The starting design was an antibody Fv modelled against a largely helical face of a DUF1871 domain-containing protein from Gemmatimonadaceae.

Target: MSDDDAHLIAAVSEVLFARWDPIGAKAMDPAWPRDEYEGYAASVLALVRANASDDVVAELLARIEDHWMGLTPSPLAGRIEVAAQLRAVVRQSRERHG

Starting design: VH: QVQLVQSGAEVKKPGASVKVSCKASGYRFIFRLMHWVRQAPGQGLEYMGWIQPYDDNTNYAQKFQGRVTMTRDTSISTVYMEVRRLRSDDTAVYYCATKRGRGTVWGQGTLVTVSS VL: DIVMTQSPSSLSASVGDRVTITCRASQNIFIYLHWYQHEPGKAPKLLIYAASFLGGGVTSRFSGSGSGTDFTLTISTLQPEDFATYYCLQDDNHPYTFGGGTKVDIK

Predicted starting complex, target first:
Amino acid sequence: MSDDDAHLIAAVSEVLFARWDPIGAKAMDPAWPRDEYEGYAASVLALVRANASDDVVAELLARIEDHWMGLTPSPLAGRIEVAAQLRAVVRQSRERHG
Amino acid sequence: QVQLVQSGAEVKKPGASVKVSCKASGYRFIFRLMHWVRQAPGQGLEYMGWIQPYDDNTNYAQKFQGRVTMTRDTSISTVYMEVRRLRSDDTAVYYCATKRGRGTVWGQGTLVTVSS
Amino acid sequence: DIVMTQSPSSLSASVGDRVTITCRASQNIFIYLHWYQHEPGKAPKLLIYAASFLGGGVTSRFSGSGSGTDFTLTISTLQPEDFATYYCLQDDNHPYTFGGGTKVDIK
């Protein structure tokens, strides 16, 4: 994994924790490790790098919730908002770092 | 610290059942899948299935459908995996595991020996 | 079920060697392929997730590549602690399935 990838993974991971957080970890415990969703960041980053639409990223978020977490997916409108934030953070992080 | 502690080794006869426990600590147990994996002597890792402690939903690999049952007791943060109608080829080390960040947390393993 | 075919099933190598292990899926699994290291008497350890990303705390001697159906794990400079069995795992589709394993032995 390159240094650029590590930086982008960290940025994506932070948005997933701060804005998505489908298990509600942040509200349960303010000291919850912020890397909770880092394991999903790679697949999200791959889609964002490929210029996938917010709908496609939101669909991946739902698949993470349903398929990999075994949860009922969160509402689509919220997932679309998270997708937009993921696109923004990847763009901003690349501009600042490279 | 996320930790998974499994029950001790068991010796069983063919046709019996075994129930292995996996107690979780250091995280909110109810919302993470608990996976079960086994390894028979001289064989590779074999995926068995998962349980979602939140709603008791399960998914079993086809090979185990009908013989394996996973349950949980949320009051003690524990999942159970039961194999019925044991055969000698069910002799294996059984592991529970859960995903954590960029890694996986595993129980220490439970040896189940099935011999006549 | 998705069949994961690993090769080779075993290999012998010396400390310092470059080791390459492959895994082939019976259908497209995109990047949802993970590599585990397993030593007898220990729990398995995640090395690579999502085809190419290092697991937490994993040395950069390990790398992964591939997507779709063909995947590769590479150990750039084999160390004494790397003599173990390596497994790929797909989690694209239920049930999850492991490859048959590759045992890396000292030459």

Every structure and binding outcome here was predicted by computer, and none was measured. Heavy- and light-chain residues carry the prefixes H: and L: and are numbered sequentially along each chain; unprefixed residues belong to the target.

The heavy chain formed salt bridges from H:R32, H:R100 and H:R102 to the acidic E36, D35 and E38, respectively, while H:F31 covered I23 and M28. In the light chain, L:F53 lay against M1, I9 and A42, and CDR-L3 hydrogen-bonded to R63, H67 and W68. Each round was built on, and compared with, the best design so far.

## Round 1

L:I31V + L:D91G + L:D92T + L:H94R made predicted affinity fall sharply and was dropped. The mutations removed side chains that had hydrogen-bonded to W68 (L:D91), paired with R63 (L:D92) and hydrogen-bonded to H67 (L:H94). Disruption of this polar network is a plausible cause, although the variant could not be placed reliably on the target.

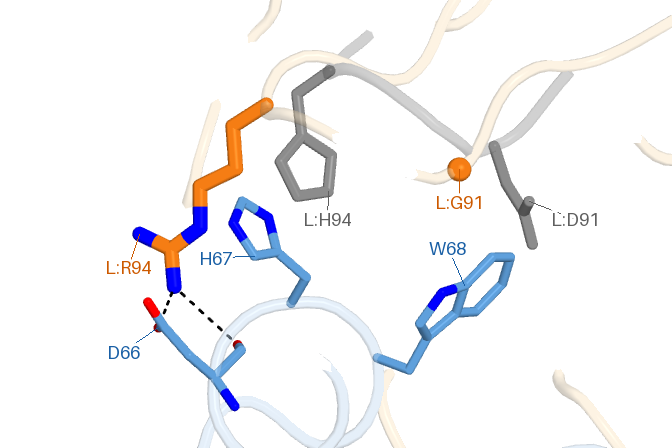
L:H94R and L:D91G near D66, H67 and W68, with old side chains gray, new ones orange and target residues blue. Throughout, dashed lines are the polar contacts of just the one model drawn; only those that persist from model to model count as bonds in the text.

## Round 2

H:R102Y + L:Y49H + L:D92L + L:N93P was strongly disfavored by the calculation and set aside. No dependable binding geometry emerged. Tyrosine and leucine cannot reproduce the salt bridges from H:R102 to E38 and L:D92 to R63, and proline may have distorted CDR-L3.

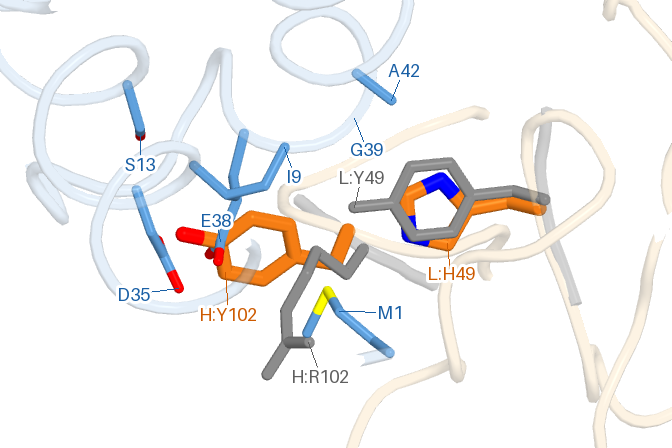
H:R102Y and L:Y49H, overlaid on the earlier pose, near E38, G39 and A42.

## Round 3

With H:L33F + H:R100K + L:Y49V, the Fv was predicted to bind far more weakly, so the starting design stayed. H:L33 had rested against M69, where a rigid phenyl ring might not fit. The variant's placement was uncertain, however, and the other mutations may share responsibility.

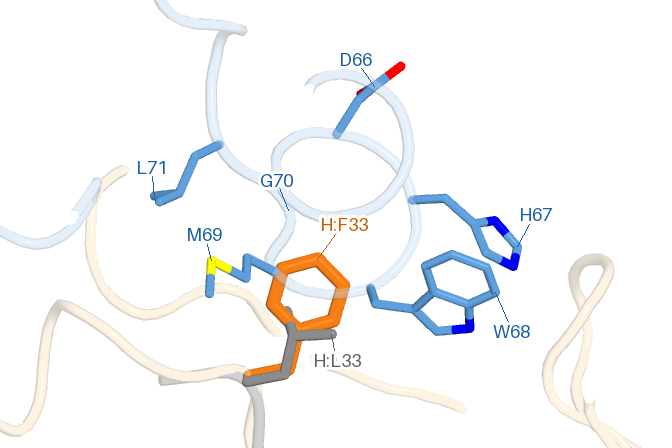
H:L33F, overlaid on the earlier pose, beside W68, M69 and G70.

## Round 4

H:R28S + L:Y49T + L:N93D raised predicted affinity and became the best design so far. H:S28 kept the arginine's contact with W32 but lost M28. L:T49 only grazed A42, where tyrosine had covered G39 and A42, and L:D93 remained peripheral to R63 and H67. Although L:L54 gained contact with M1, these shifts do not clearly explain the improvement.

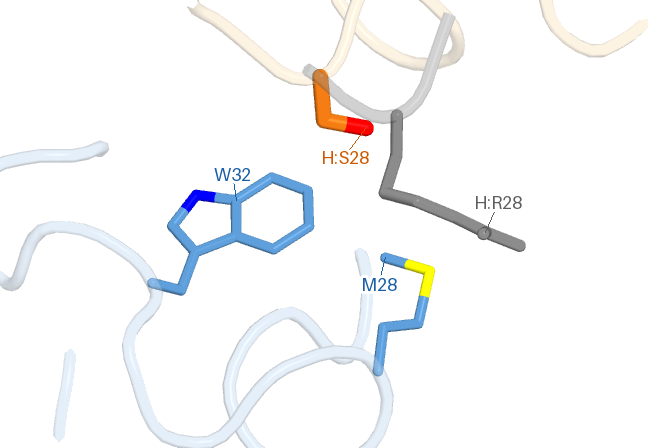
H:R28S beside M28 and W32.

## Round 5

H:D55N + H:N57R was expected to enhance affinity and was carried forward. Both old side chains had merely brushed G70. Both new ones hydrogen-bonded to its backbone, and H:R57 also formed a salt bridge with D66. Removing a negative charge and adding a long, positive side chain probably suited this acidic neighborhood. Elsewhere, L:I31 regained contact with S43, and L:D91 a hydrogen bond to W68.

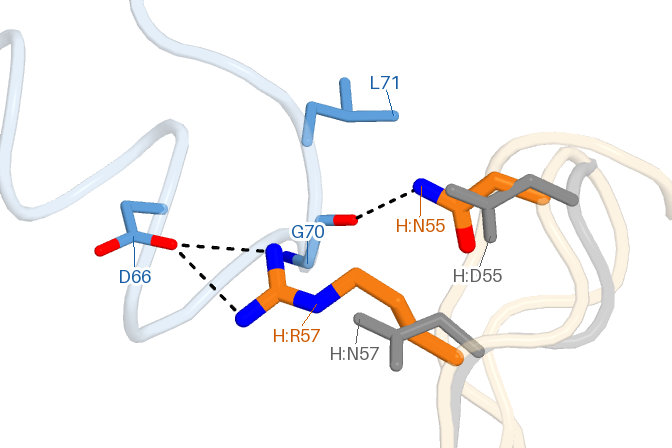
H:N57R and H:D55N with D66, G70 and L71.

## Round 6

Predicted affinity fell steeply with H:G101E + L:Y96V, and neither mutation was kept. H:G101 had made a backbone hydrogen bond with G39, whereas L:Y96 had scarcely reached H67 and W68. No reliable complex was obtained, but glutamate may have brought unwelcome bulk and negative charge close to D35 and E38.

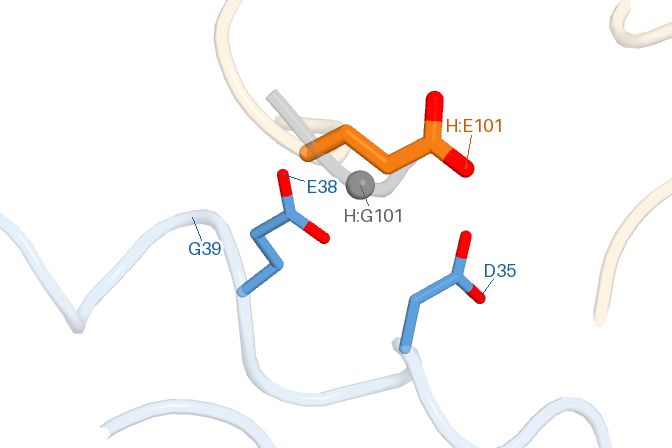
H:G101E near D35, E38 and G39.

## Round 7

H:F31H + H:Q52L + L:I31F was disfavored by the calculation and discarded. H:H31 still met I23 and M28, and L:F31 extended from S43 to A46 and L47. However, H:L52 touched G70 without replacing glutamine's hydrogen bond to the M69 backbone, and H:N55 lost its bond to G70. These polar losses may have outweighed the extra packing.

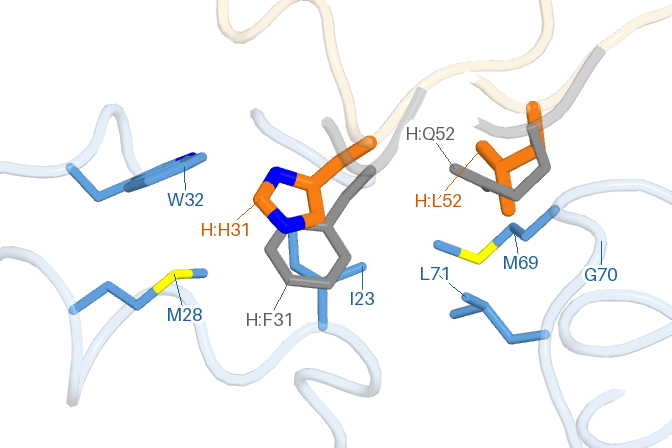
H:F31H and H:Q52L with I23, M28, M69 and G70.

## Round 8

H:S28Y + H:F31V + H:Q52M + L:D91L was expected to reduce affinity greatly and went no further. H:Y28 and H:V31 preserved nonpolar contacts, but H:M52 lost the hydrogen bond to M69. Of the aspartate's interactions with H67 and W68, L:L91 retained only a backbone bond to W68. Hydrophobic replacements for hydrogen-bonding side chains again seemed costly.

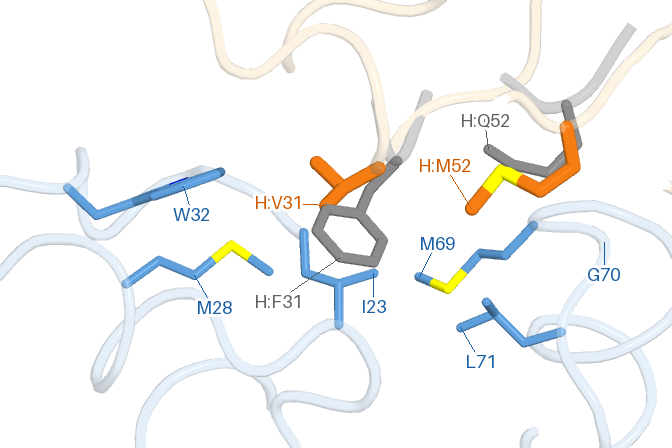
H:F31V and H:Q52M with I23, M28, W32, G70 and L71.

## Round 9

H:F31Y + L:T49Y + L:F53Y + L:D93E was predicted to bind more tightly and became the best design so far. The restored L:Y49 lay against G39, where threonine had lacked any steady contact, and L:I31 gained A42. H:Y31 kept I23 and M28, L:Y53 kept M1, I9 and A42 while losing D5 and L45, and L:E93 stayed marginal. Glycine leaves room on a helix for a flat ring, which may have helped, but no mutation was tested alone.

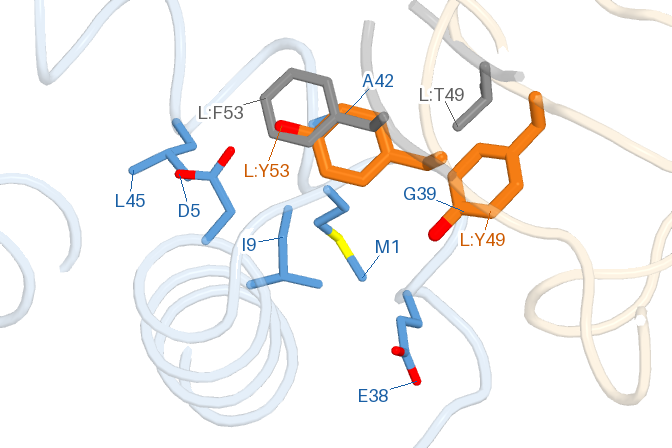
L:F53Y and L:T49Y with M1, I9, G39 and A42.

## Round 10

The calculation heavily disfavored H:Q52Y + H:R57H + H:K99Y + L:H94N, which was rejected. Its binding geometry was unresolved. Histidine probably could not sustain the H:R57 salt bridge to D66, and the tyrosines may have crowded the sites where H:Q52 had met M69 and H:K99 had met G39 and Y40.

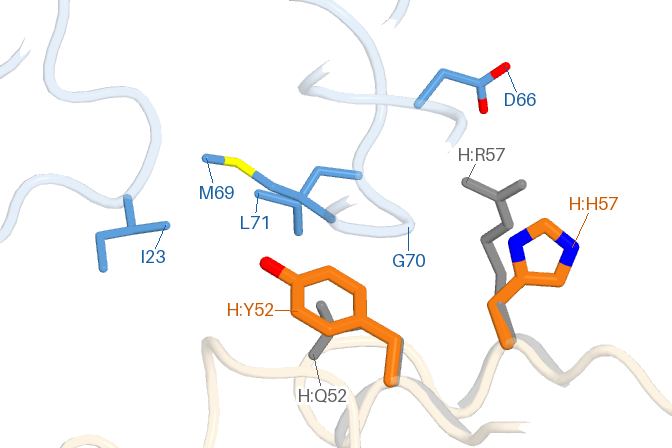
H:Q52Y and H:R57H, overlaid on the earlier pose, near D66, M69 and G70.

## Round 11

H:R32P + H:Q52N + H:G101S + H:R102S left predicted affinity about the same and was not adopted. The salt bridges to E36 and E38 disappeared. In exchange, H:S101 hydrogen-bonded to D35 and, through its backbone, to E36 and G39, all of which glycine by then only skimmed. H:N52 bonded to the M69 and G70 backbones. The new bonds plausibly offset the lost charge pairs.

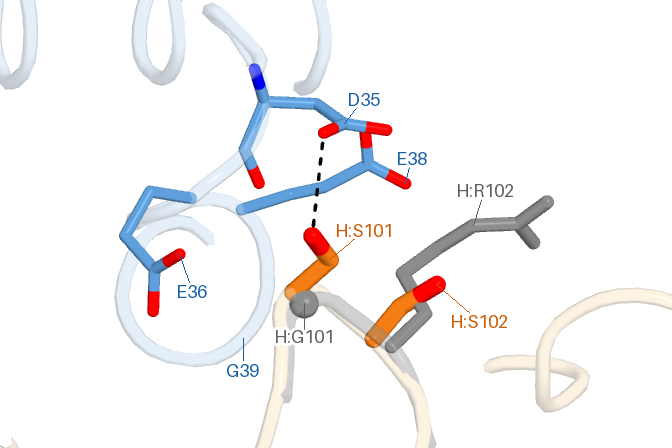
H:G101S and H:R102S with D35, E36, E38 and G39.

## Round 12

Predicted affinity fell with H:S28T + H:R32Y + H:K99L, so the round 9 design stood. H:Y32 traded the E36 salt bridge for a hydrogen bond and packing, while H:T28 loosened contact with W32. H:L99 lost lysine's contacts with G39 and Y40, perhaps because its shorter, branched side chain could not reach.

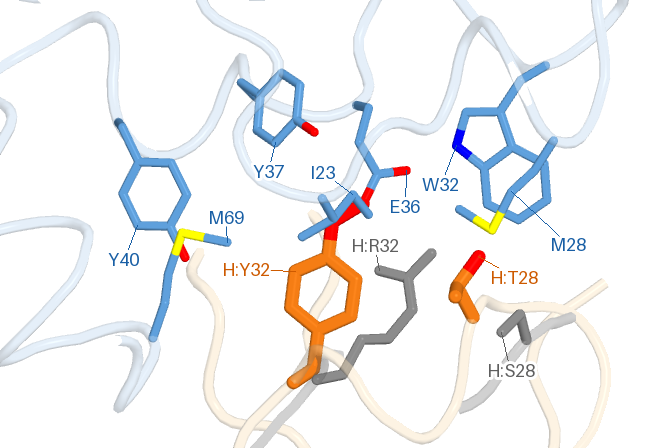
H:R32Y and H:S28T with I23, M28, W32 and E36.

## Round 13

H:N55L + L:H94V made little difference to predicted affinity and was not retained. H:L55 exchanged a hydrogen bond to G70 for nonpolar contact with L71, and L:V94 gave up the hydrogen bonds to H67. Either those bonds contributed little or the new packing compensated.

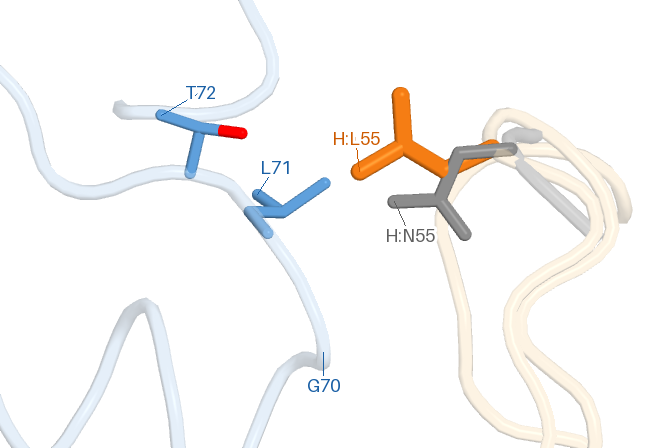
H:N55L beside G70, L71 and T72.

## Round 14

With H:S28G + H:R100P + L:Y96Q, computed affinity was essentially unchanged, and the mutations were left out. H:R100 and L:Y96 had by then only fringe contacts, so there was probably little to lose. Reduced contact with W32 at H:G28 was also tolerated, as was the separation of H:K99 from Y40.

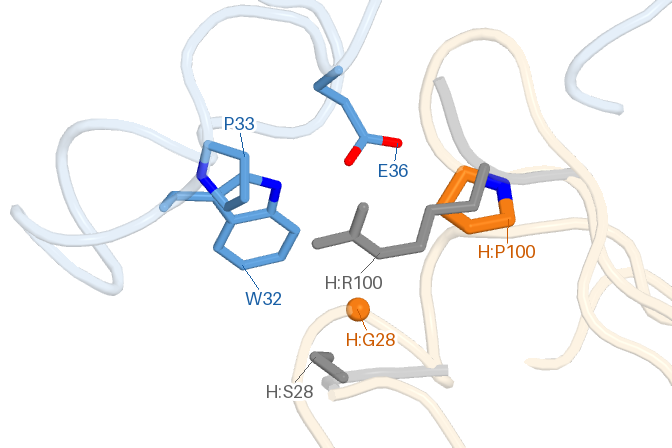
H:R100P and H:S28G near W32, P33 and E36.

## Round 15

H:S28Y + L:Y49L + L:A50W + L:Y53V was predicted to bind more weakly and was dropped. H:Y28 added a hydrogen bond to D29, and L:W50 spread across E38, G39, Y40 and A42. Yet L:L49 hardly reached G39, and L:V53 lost I9 and A42. The new contacts apparently could not make up for the two light-chain tyrosines.

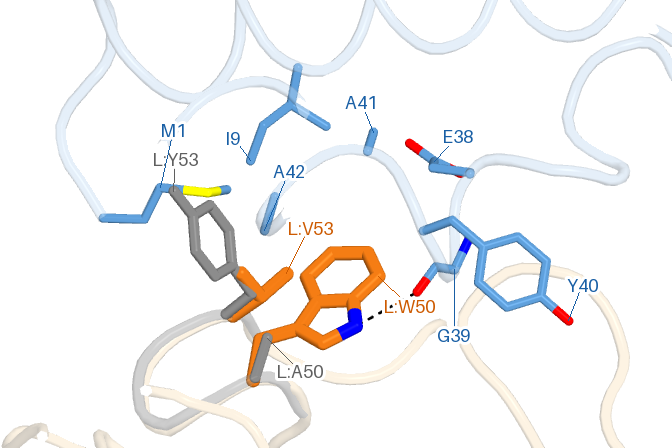
L:A50W and L:Y53V with M1, I9, G39, Y40 and A42.

## The resulting design

The round 9 design was the best overall and was predicted to bind far more tightly than the start. Its net mutations were H:R28S + H:F31Y + H:D55N + H:N57R + L:F53Y + L:N93E.

Final design: VH: QVQLVQSGAEVKKPGASVKVSCKASGYSFIYRLMHWVRQAPGQGLEYMGWIQPYNDRTNYAQKFQGRVTMTRDTSISTVYMEVRRLRSDDTAVYYCATKRGRGTVWGQGTLVTVSS VL: DIVMTQSPSSLSASVGDRVTITCRASQNIFIYLHWYQHEPGKAPKLLIYAASYLGGGVTSRFSGSGSGTDFTLTISTLQPEDFATYYCLQDDEHPYTFGGGTKVDIK

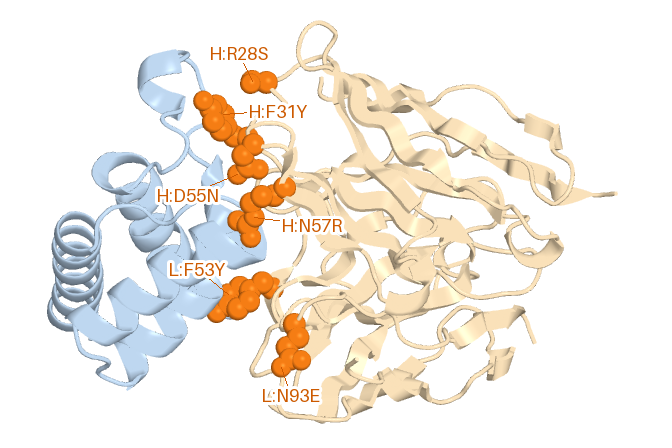
The final complex, with the target pale blue, the binder pale orange and side chains that differ from the start as orange spheres.

Because mutations always came in groups, preferences at single positions are inferences. Around D66, M69 and G70, the predictions favored arginine at H:57, introduced with asparagine at H:55, and an amide at H:52 to bond with the target backbone. Around R63, H67 and W68, they favored keeping aspartates at L:91 and L:92. Aromatic rings suited H:31 over I23 and M28, L:53 over I9 and A42, and, less consistently, L:49 over G39. Along the acidic stretch, arginines at H:32 and H:102 or a hydrogen-bond network involving serine at H:101 served about equally, with lysine retained at H:99.

The predictions tolerated changes at H:28, H:55, H:100 and L:94. They disfavored combinations that placed glutamate at H:101, a ring at H:33, or hydrophobic side chains at H:52, H:99, L:91 or L:92.